# Fitting a Minibinder to a Nucleotidyl Transferase Domain

An arginine on a loop of the target offers a binder both a positive charge and a long side chain to lean on. The target is a polymerase nucleotidyl transferase domain-containing protein from the FCB group, and the binder is a 91-residue helical miniprotein. All structures and binding effects here come from computation, not experiment.

Target sequence: METREDILEFLRANRELFRKQFHIVKIGLFGSFARSEQTAQSDIDLIIELDAPDTDVYLLKNSFREFIASRFNRGVDLAREKYLRPYARDVILKEAIFV

Starting binder: MSKVEELEKLVEEVEKNVGEEASDEIIDKLIKALEAVFKEDKKDFKKIIKNVIEEAKKRGLDPKKSLLYALLDVLEDVVKQELKLEELENQ

Modelled complex:
Amino acid sequence: METREDILEFLRANRELFRKQFHIVKIGLFGSFARSEQTAQSDIDLIIELDAPDTDVYLLKNSFREFIASRFNRGVDLAREKYLRPYARDVILKEAIFV
Amino acid sequence: MSKVEELEKLVEEVEKNVGEEASDEIIDKLIKALEAVFKEDKKDFKKIIKNVIEEAKKRGLDPKKSLLYALLDVLEDVVKQELKLEELENQ
């Protein structure tokens, strides 16, 4: 079973790929993996920022979600920091680990 | 039906029609749902919509389809945020 450190190590190792292929300029881990409370069924929760026109973001996010999901054989949830609602922002950013 | 379930159904409805021509009815539903969700957050969706339309025109893309995708992206984020918060409340 993957650990928080396994996910973080992968994110750190692939930052250039994320920027070049998916236009991701900031990425962090949150949710159960960040708290080390994950199960075999847990999704990977990632918070991101993109440097791309809004017209591209939907497809870029879907492509990135599939890239991570295929690597870990898990569901992946992406949150954009730009659209975090106030109470969700407080909860998510408190536990998020950015690489 | 809960608010989150209503938003999830709207996402499903829009995704069924993504390969088809974007309708004014679906776009209007998305805008109204997002305005209601972000009412207390004071987010300016009119500016966001205008910027998406302008970007699409510059790039030679269909403005309505581009707007549909941009709004769907935001709605999916909202639904996932709400579902995650519910999980934490139930643990």

Each mutant alters the baseline, the best binder so far, and is compared with it.

## p.Glu55Arg and p.Leu85Ala

Problem: What follows from reversing a charge on helix 3 and shortening a leucine on helix 4?

Solution: Predicted binding is weaker. Arg55 loses glutamate's hydrogen bond to the backbone of target Asp54. Ala85 still meets target Tyr87, Ala88 and Val91, but probably covers this nonpolar patch less fully.

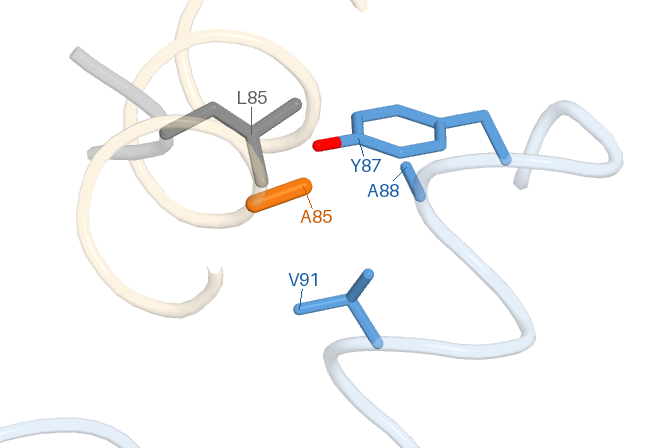
p.Leu85Ala beside target Tyr87, Ala88 and Val91, with the old side chain gray, the new orange and target residues blue. Dashes in these pictures mark polar contacts in a single prediction; only those that persist from model to model count as bonds in the text.

## p.Val37Trp and p.Val52Thr

Problem: How do tryptophan on helix 2 and threonine on helix 3 compare with valines?

Solution: This mutant is a poorer predicted binder. Trp37 touches target Arg85 without valine's backbone hydrogen bond, and binder Phe38 and Asp41 lose their hold on that arginine, suggesting crowding. Position 52 remains peripheral.

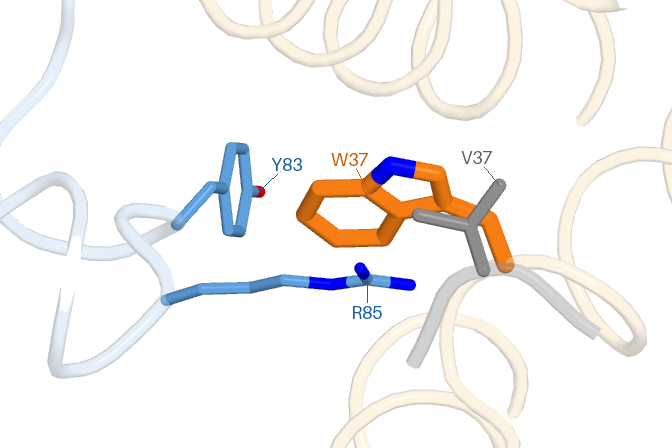
p.Val37Trp near target Tyr83 and Arg85.

## p.Arg59Gln and p.Asp73Thr

Problem: What if helices 3 and 4 each give up a charge?

Solution: The pair is predicted to be harmful. Gln59 loses arginine's hydrogen bond to target Thr55 and salt bridge to target Asp56, while Thr73 loses aspartate's bridges to target Lys61 and Arg80. Either mutation could be responsible.

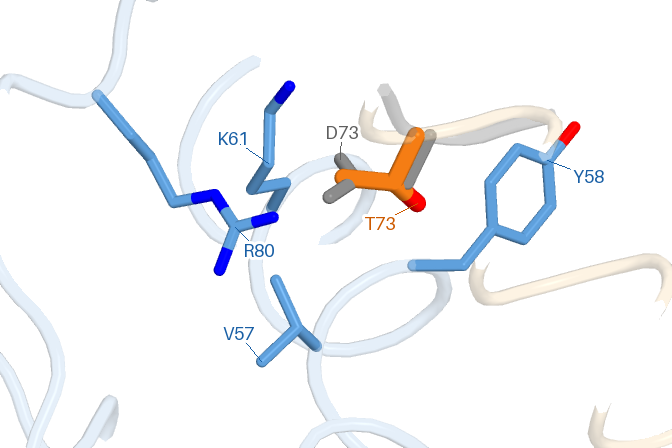
p.Asp73Thr among target Tyr58, Lys61 and Arg80.

## p.Phe38Tyr and p.Lys80Thr

Problem: What comes of adding a hydroxyl on helix 2 and trading lysine for threonine on helix 4?

Solution: Predicted binding is stronger, and this mutant becomes the baseline. Tyr38 keeps its ring against target Arg85 and adds a hydrogen bond to the backbone of target Tyr83. Thr80 gives up a salt bridge to target Asp77, evidently an affordable loss in this pairing.

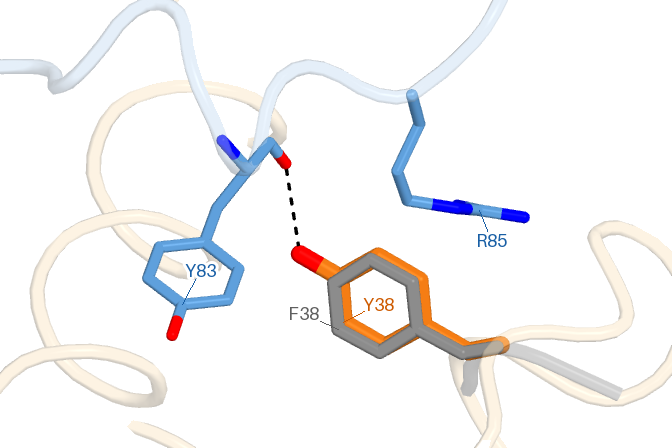
p.Phe38Tyr beside target Tyr83 and Arg85.

## p.Ala56Gly and p.Tyr69Glu

Problem: How does the binder fare with glycine in helix 3 and an acid replacing a ring on helix 4?

Solution: The combination is computed to be highly unfavorable. Tyr69 lies against target Tyr58 and Leu59, whereas glutamate reaches only the former. Position 56 only grazes the target, but glycine may loosen its helix. The contacts alone hardly explain so large a drop.

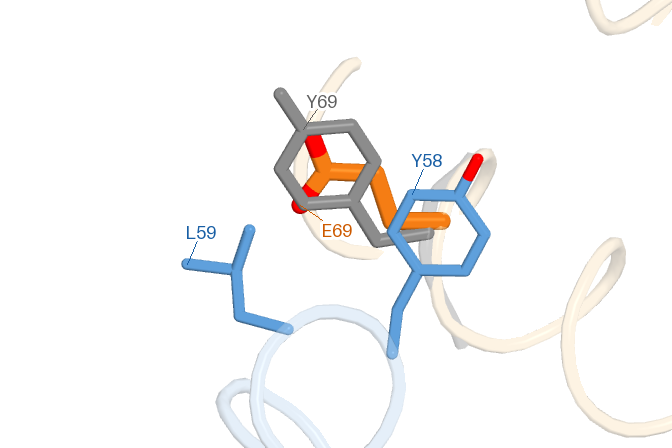
p.Tyr69Glu beside target Tyr58 and Leu59.

## p.Asp77Thr and p.Lys84Tyr

Problem: What happens when two charges on helix 4 become neutral, hydroxyl-bearing residues?

Solution: Together they are predicted to boost binding, and both carry forward. Lys84 rests on target Phe30 alone, while tyrosine also reaches target Gly31, Val91 and Ile92 and hydrogen-bonds to target Glu95. Thr77 drops a salt bridge to target Lys61, keeps the bond to target Arg80's backbone and gains contact with target Tyr83 and Leu84. Better coverage of nonpolar surface is a plausible explanation.

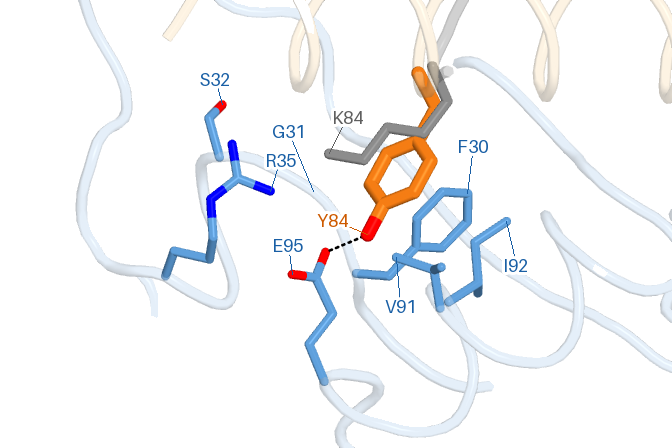
p.Lys84Tyr among target Phe30, Gly31, Val91, Ile92 and Glu95.

## p.Val11Met and p.Leu83Lys

Problem: What do methionine on helix 1 and lysine on helix 4 change?

Solution: The result is a better predicted binder and the new baseline. Where leucine only brushes target Asp77, Lys83 forms salt bridges with target Asp43 and Asp77. Position 11 has no lasting target contact either way, though an indirect contribution remains possible.

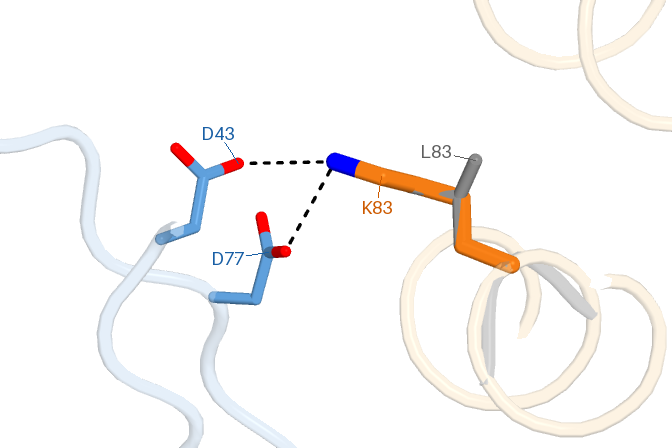
p.Leu83Lys near target Asp43 and Asp77.

## p.Glu20Gln and p.Lys58Arg

Problem: Do conservative swaps in a loop and helix 3 matter?

Solution: They are predicted to be harmless but bring no gain, so the baseline stays. Neither position steadily engages the target, before or after.

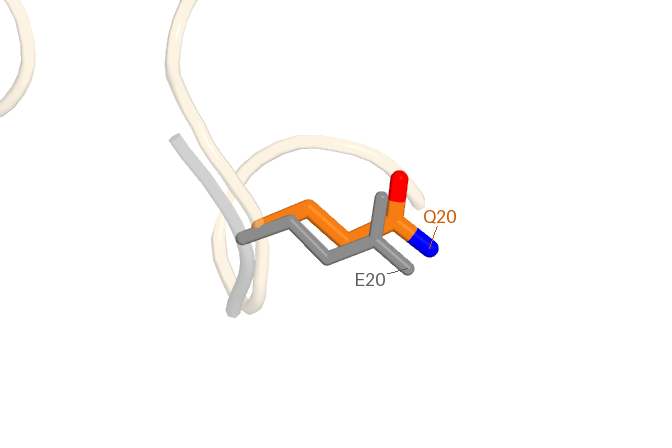
p.Glu20Gln, with no target residue close enough to draw.

## p.Tyr69Leu and p.Leu88Val

Problem: What is the effect of trimming two side chains on helix 4?

Solution: Predicted binding is about the same, and neither mutation is kept. Leu69 holds target Tyr58 but releases target Leu59, suggesting that contact is dispensable. Val88, like leucine, merely skims target Val91.

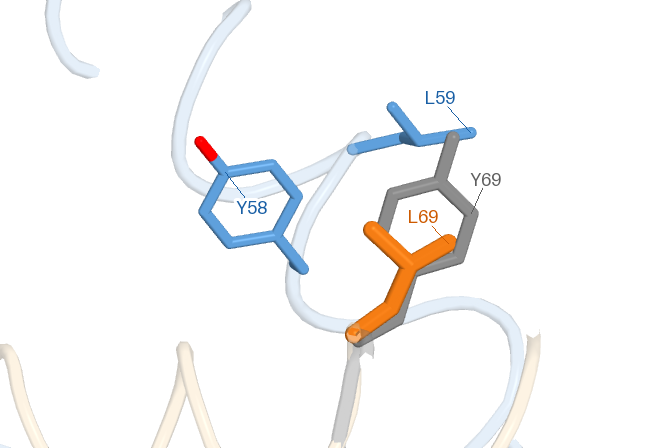
p.Tyr69Leu beside target Tyr58 and Leu59.

## p.Lys43Ile and p.Leu72Ile

Problem: How does isoleucine do in a loop and on helix 4?

Solution: The pair is computed to be neutral, leaving the baseline in place. Ile43 sheds only faint contacts with target Lys82 and Tyr83, and Ile72 sits against target Tyr58 as leucine does.

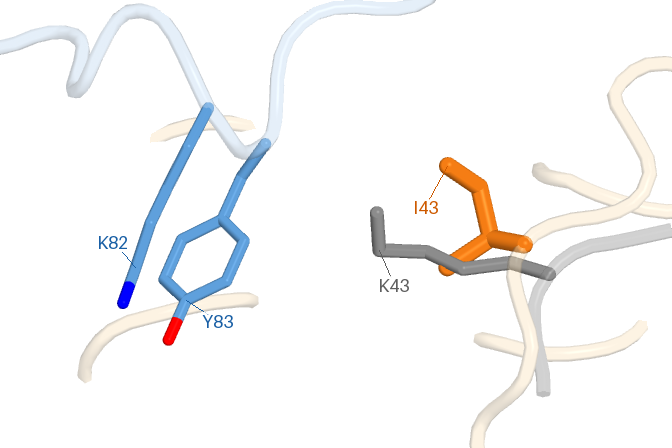
p.Lys43Ile near target Lys82 and Tyr83.

## p.Glu76Leu and p.Thr80Glu

Problem: What if a negative charge moves one turn along helix 4, leaving leucine behind?

Solution: Predicted binding is much weaker. Leu76 cannot keep glutamate's salt bridges to target Lys61 and Arg65, and Glu80 lands beside target Asp45 and Asp77, losing threonine's hydrogen bond to target Leu78's backbone. Attraction appears to give way to repulsion.

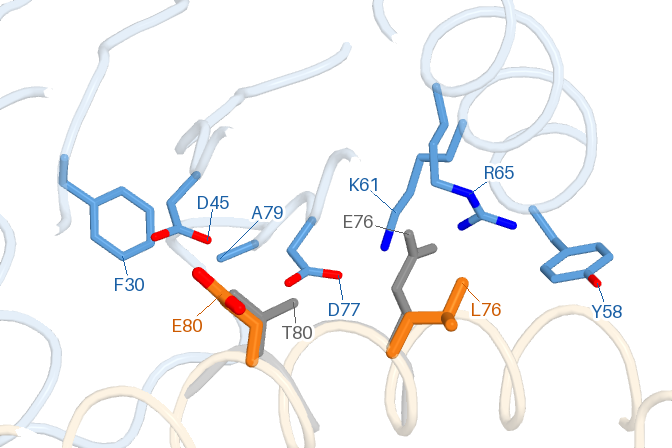
p.Thr80Glu and p.Glu76Leu with target Asp45, Lys61, Arg65 and Asp77.

## p.Glu55Asn and p.Thr80Val

Problem: What results from placing an amide on helix 3 and swapping hydroxyl for methyl on helix 4?

Solution: Computed binding hardly moves, and the baseline stands. Asn55 withdraws from target Pro53 and Thr55. Val80 still touches target Asp77 but lacks the bond to target Leu78's backbone, which therefore seems optional.

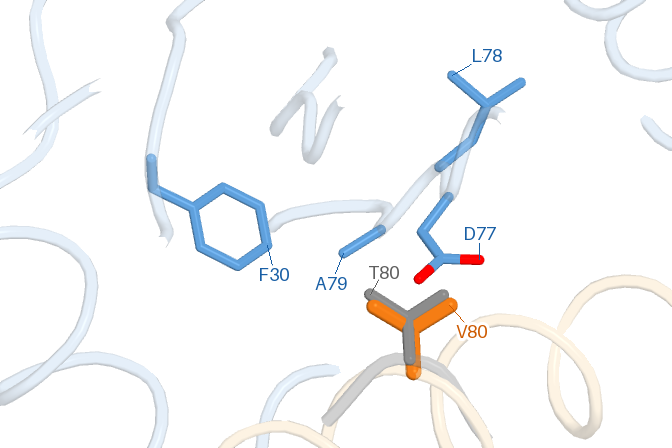
p.Thr80Val near target Phe30, Asp77, Leu78 and Ala79.

## p.Asp41Tyr and p.Lys83Glu

Problem: How does an added ring on helix 2 combine with a charge reversal on helix 4?

Solution: These mutations are predicted to diminish binding. Tyr41 touches target Arg85 without aspartate's salt bridge. Glu83 loses lysine's bridges to target Asp43 and Asp77 and probably repels the latter.

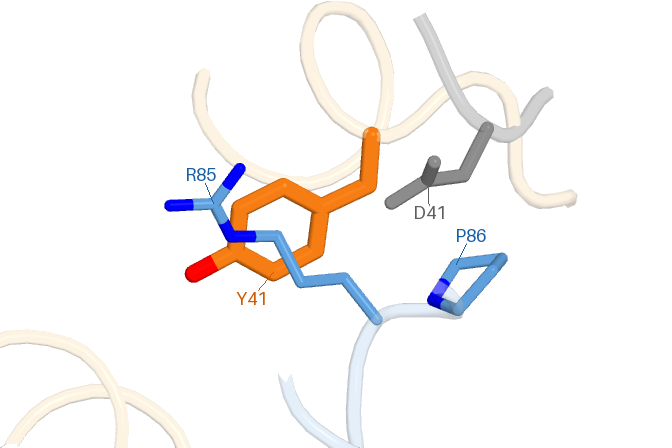
p.Asp41Tyr beside target Arg85 and Pro86.

## p.Tyr69Glu and p.Tyr84Leu

Problem: What happens when two tyrosines on helix 4 become glutamate and leucine?

Solution: Predicted binding is roughly unchanged, so the baseline remains. Leu84 retains only target Ile92 among tyrosine's partners, and Glu69 only target Tyr58. New hydrogen bonds from binder Glu55 to target Asp54 and Thr55 may compensate. Since p.Tyr69Glu is tolerated here, the earlier large drop may reflect p.Ala56Gly or the different background.

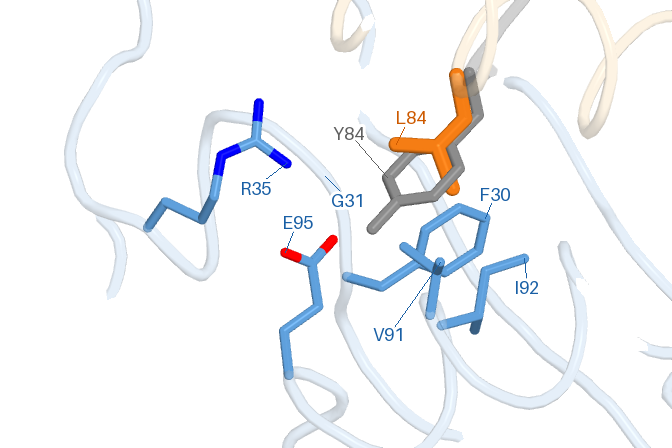
p.Tyr84Leu among target Phe30, Val91, Ile92 and Glu95.

## p.Asp73Asn and p.Glu76Lys

Problem: What if one acid on helix 4 turns neutral and its neighbor positive?

Solution: This is a far poorer predicted binder. Asp73's salt bridges to target Lys61 and Arg80 vanish, as do Glu76's to target Lys61 and Arg65. Both replacements lean on target Tyr58, and Lys76 sits near the positive target Arg65. This basic patch apparently needs acidic partners.

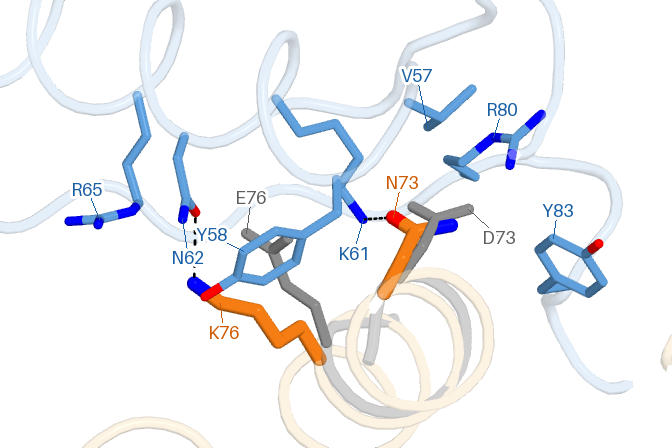
p.Asp73Asn and p.Glu76Lys with target Tyr58, Lys61, Arg65 and Arg80.

## p.Thr80Lys and p.Tyr84Lys

Problem: How does helix 4 fare with two starting lysines restored?

Solution: The change is computed to be unfavorable. Lys80 bridges to target Asp45 and Asp77, but binder Lys83 loses its own bridges, perhaps through competition. Lys84 pairs with target Glu95, yet gives up much of tyrosine's packing and approaches the like-charged target Arg35.

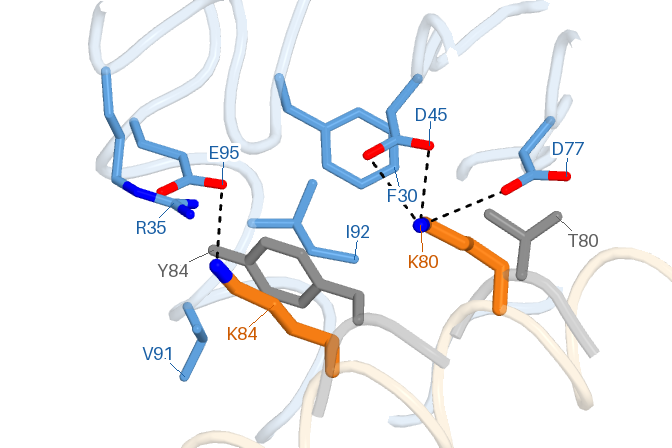
p.Tyr84Lys and p.Thr80Lys with target Arg35, Asp45, Asp77 and Glu95.

## p.Thr77Asp and p.Tyr84Lys

Problem: What follows when helix 4 regains its original aspartate and lysine at these positions?

Solution: Predicted binding is far weaker. Binder Asp77 recovers its bridge to target Lys61 but leaves target Leu84. Lys84 pairs with target Asp45 while losing target Val91, Ile92 and Glu95 and nearing target Arg35. The added salt bridges seem unable to replace the lost packing.

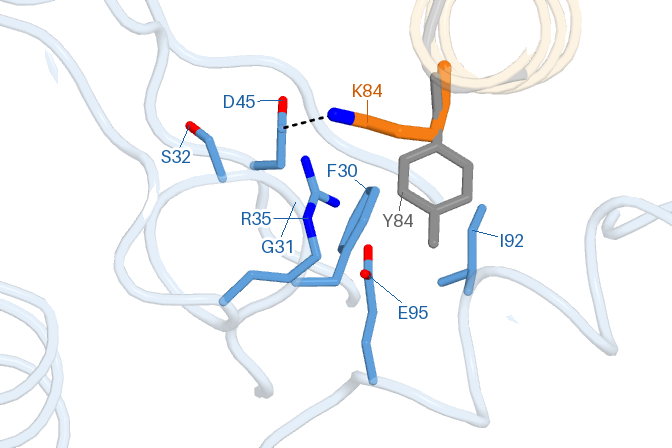
p.Tyr84Lys among target Phe30, Arg35, Asp45, Ile92 and Glu95.

## What this target wants from a binder

The best design is a far better predicted binder than the start, with a confidently modelled interface. It carries p.Val11Met, p.Phe38Tyr, p.Asp77Thr, p.Lys80Thr, p.Leu83Lys and p.Lys84Tyr.

Final binder: MSKVEELEKLMEEVEKNVGEEASDEIIDKLIKALEAVYKEDKKDFKKIIKNVIEEAKKRGLDPKKSLLYALLDVLETVVTQEKYLEELENQ

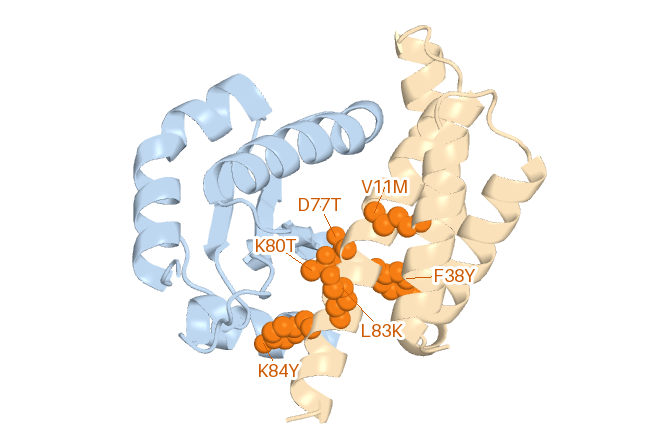
The final complex, with the target pale blue, the binder pale orange and side chains that differ from the start as orange spheres.

Because the mutations come in pairs, single-position preferences are inferences. Helix 4 carries most of the interface. There, the predictions favor acids at binder positions 73 and 76, facing target Lys61, Arg65 and Arg80, and lysine at 83, facing target Asp43 and Asp77. They favor small neutral residues at binder positions 77 and 80, and a sizable uncharged residue at 84, where tyrosine or leucine serves. Binder position 69 appears more permissive.

Around target Arg85, the predictions favor keeping binder Val37, Tyr38 and Asp41, and opposite target Asp56, binder Arg59. They disfavor a bulky ring at binder position 37, glycine at 56, either charge at 80, an acid at 83 and lysine at 84, even where a new salt bridge is on offer.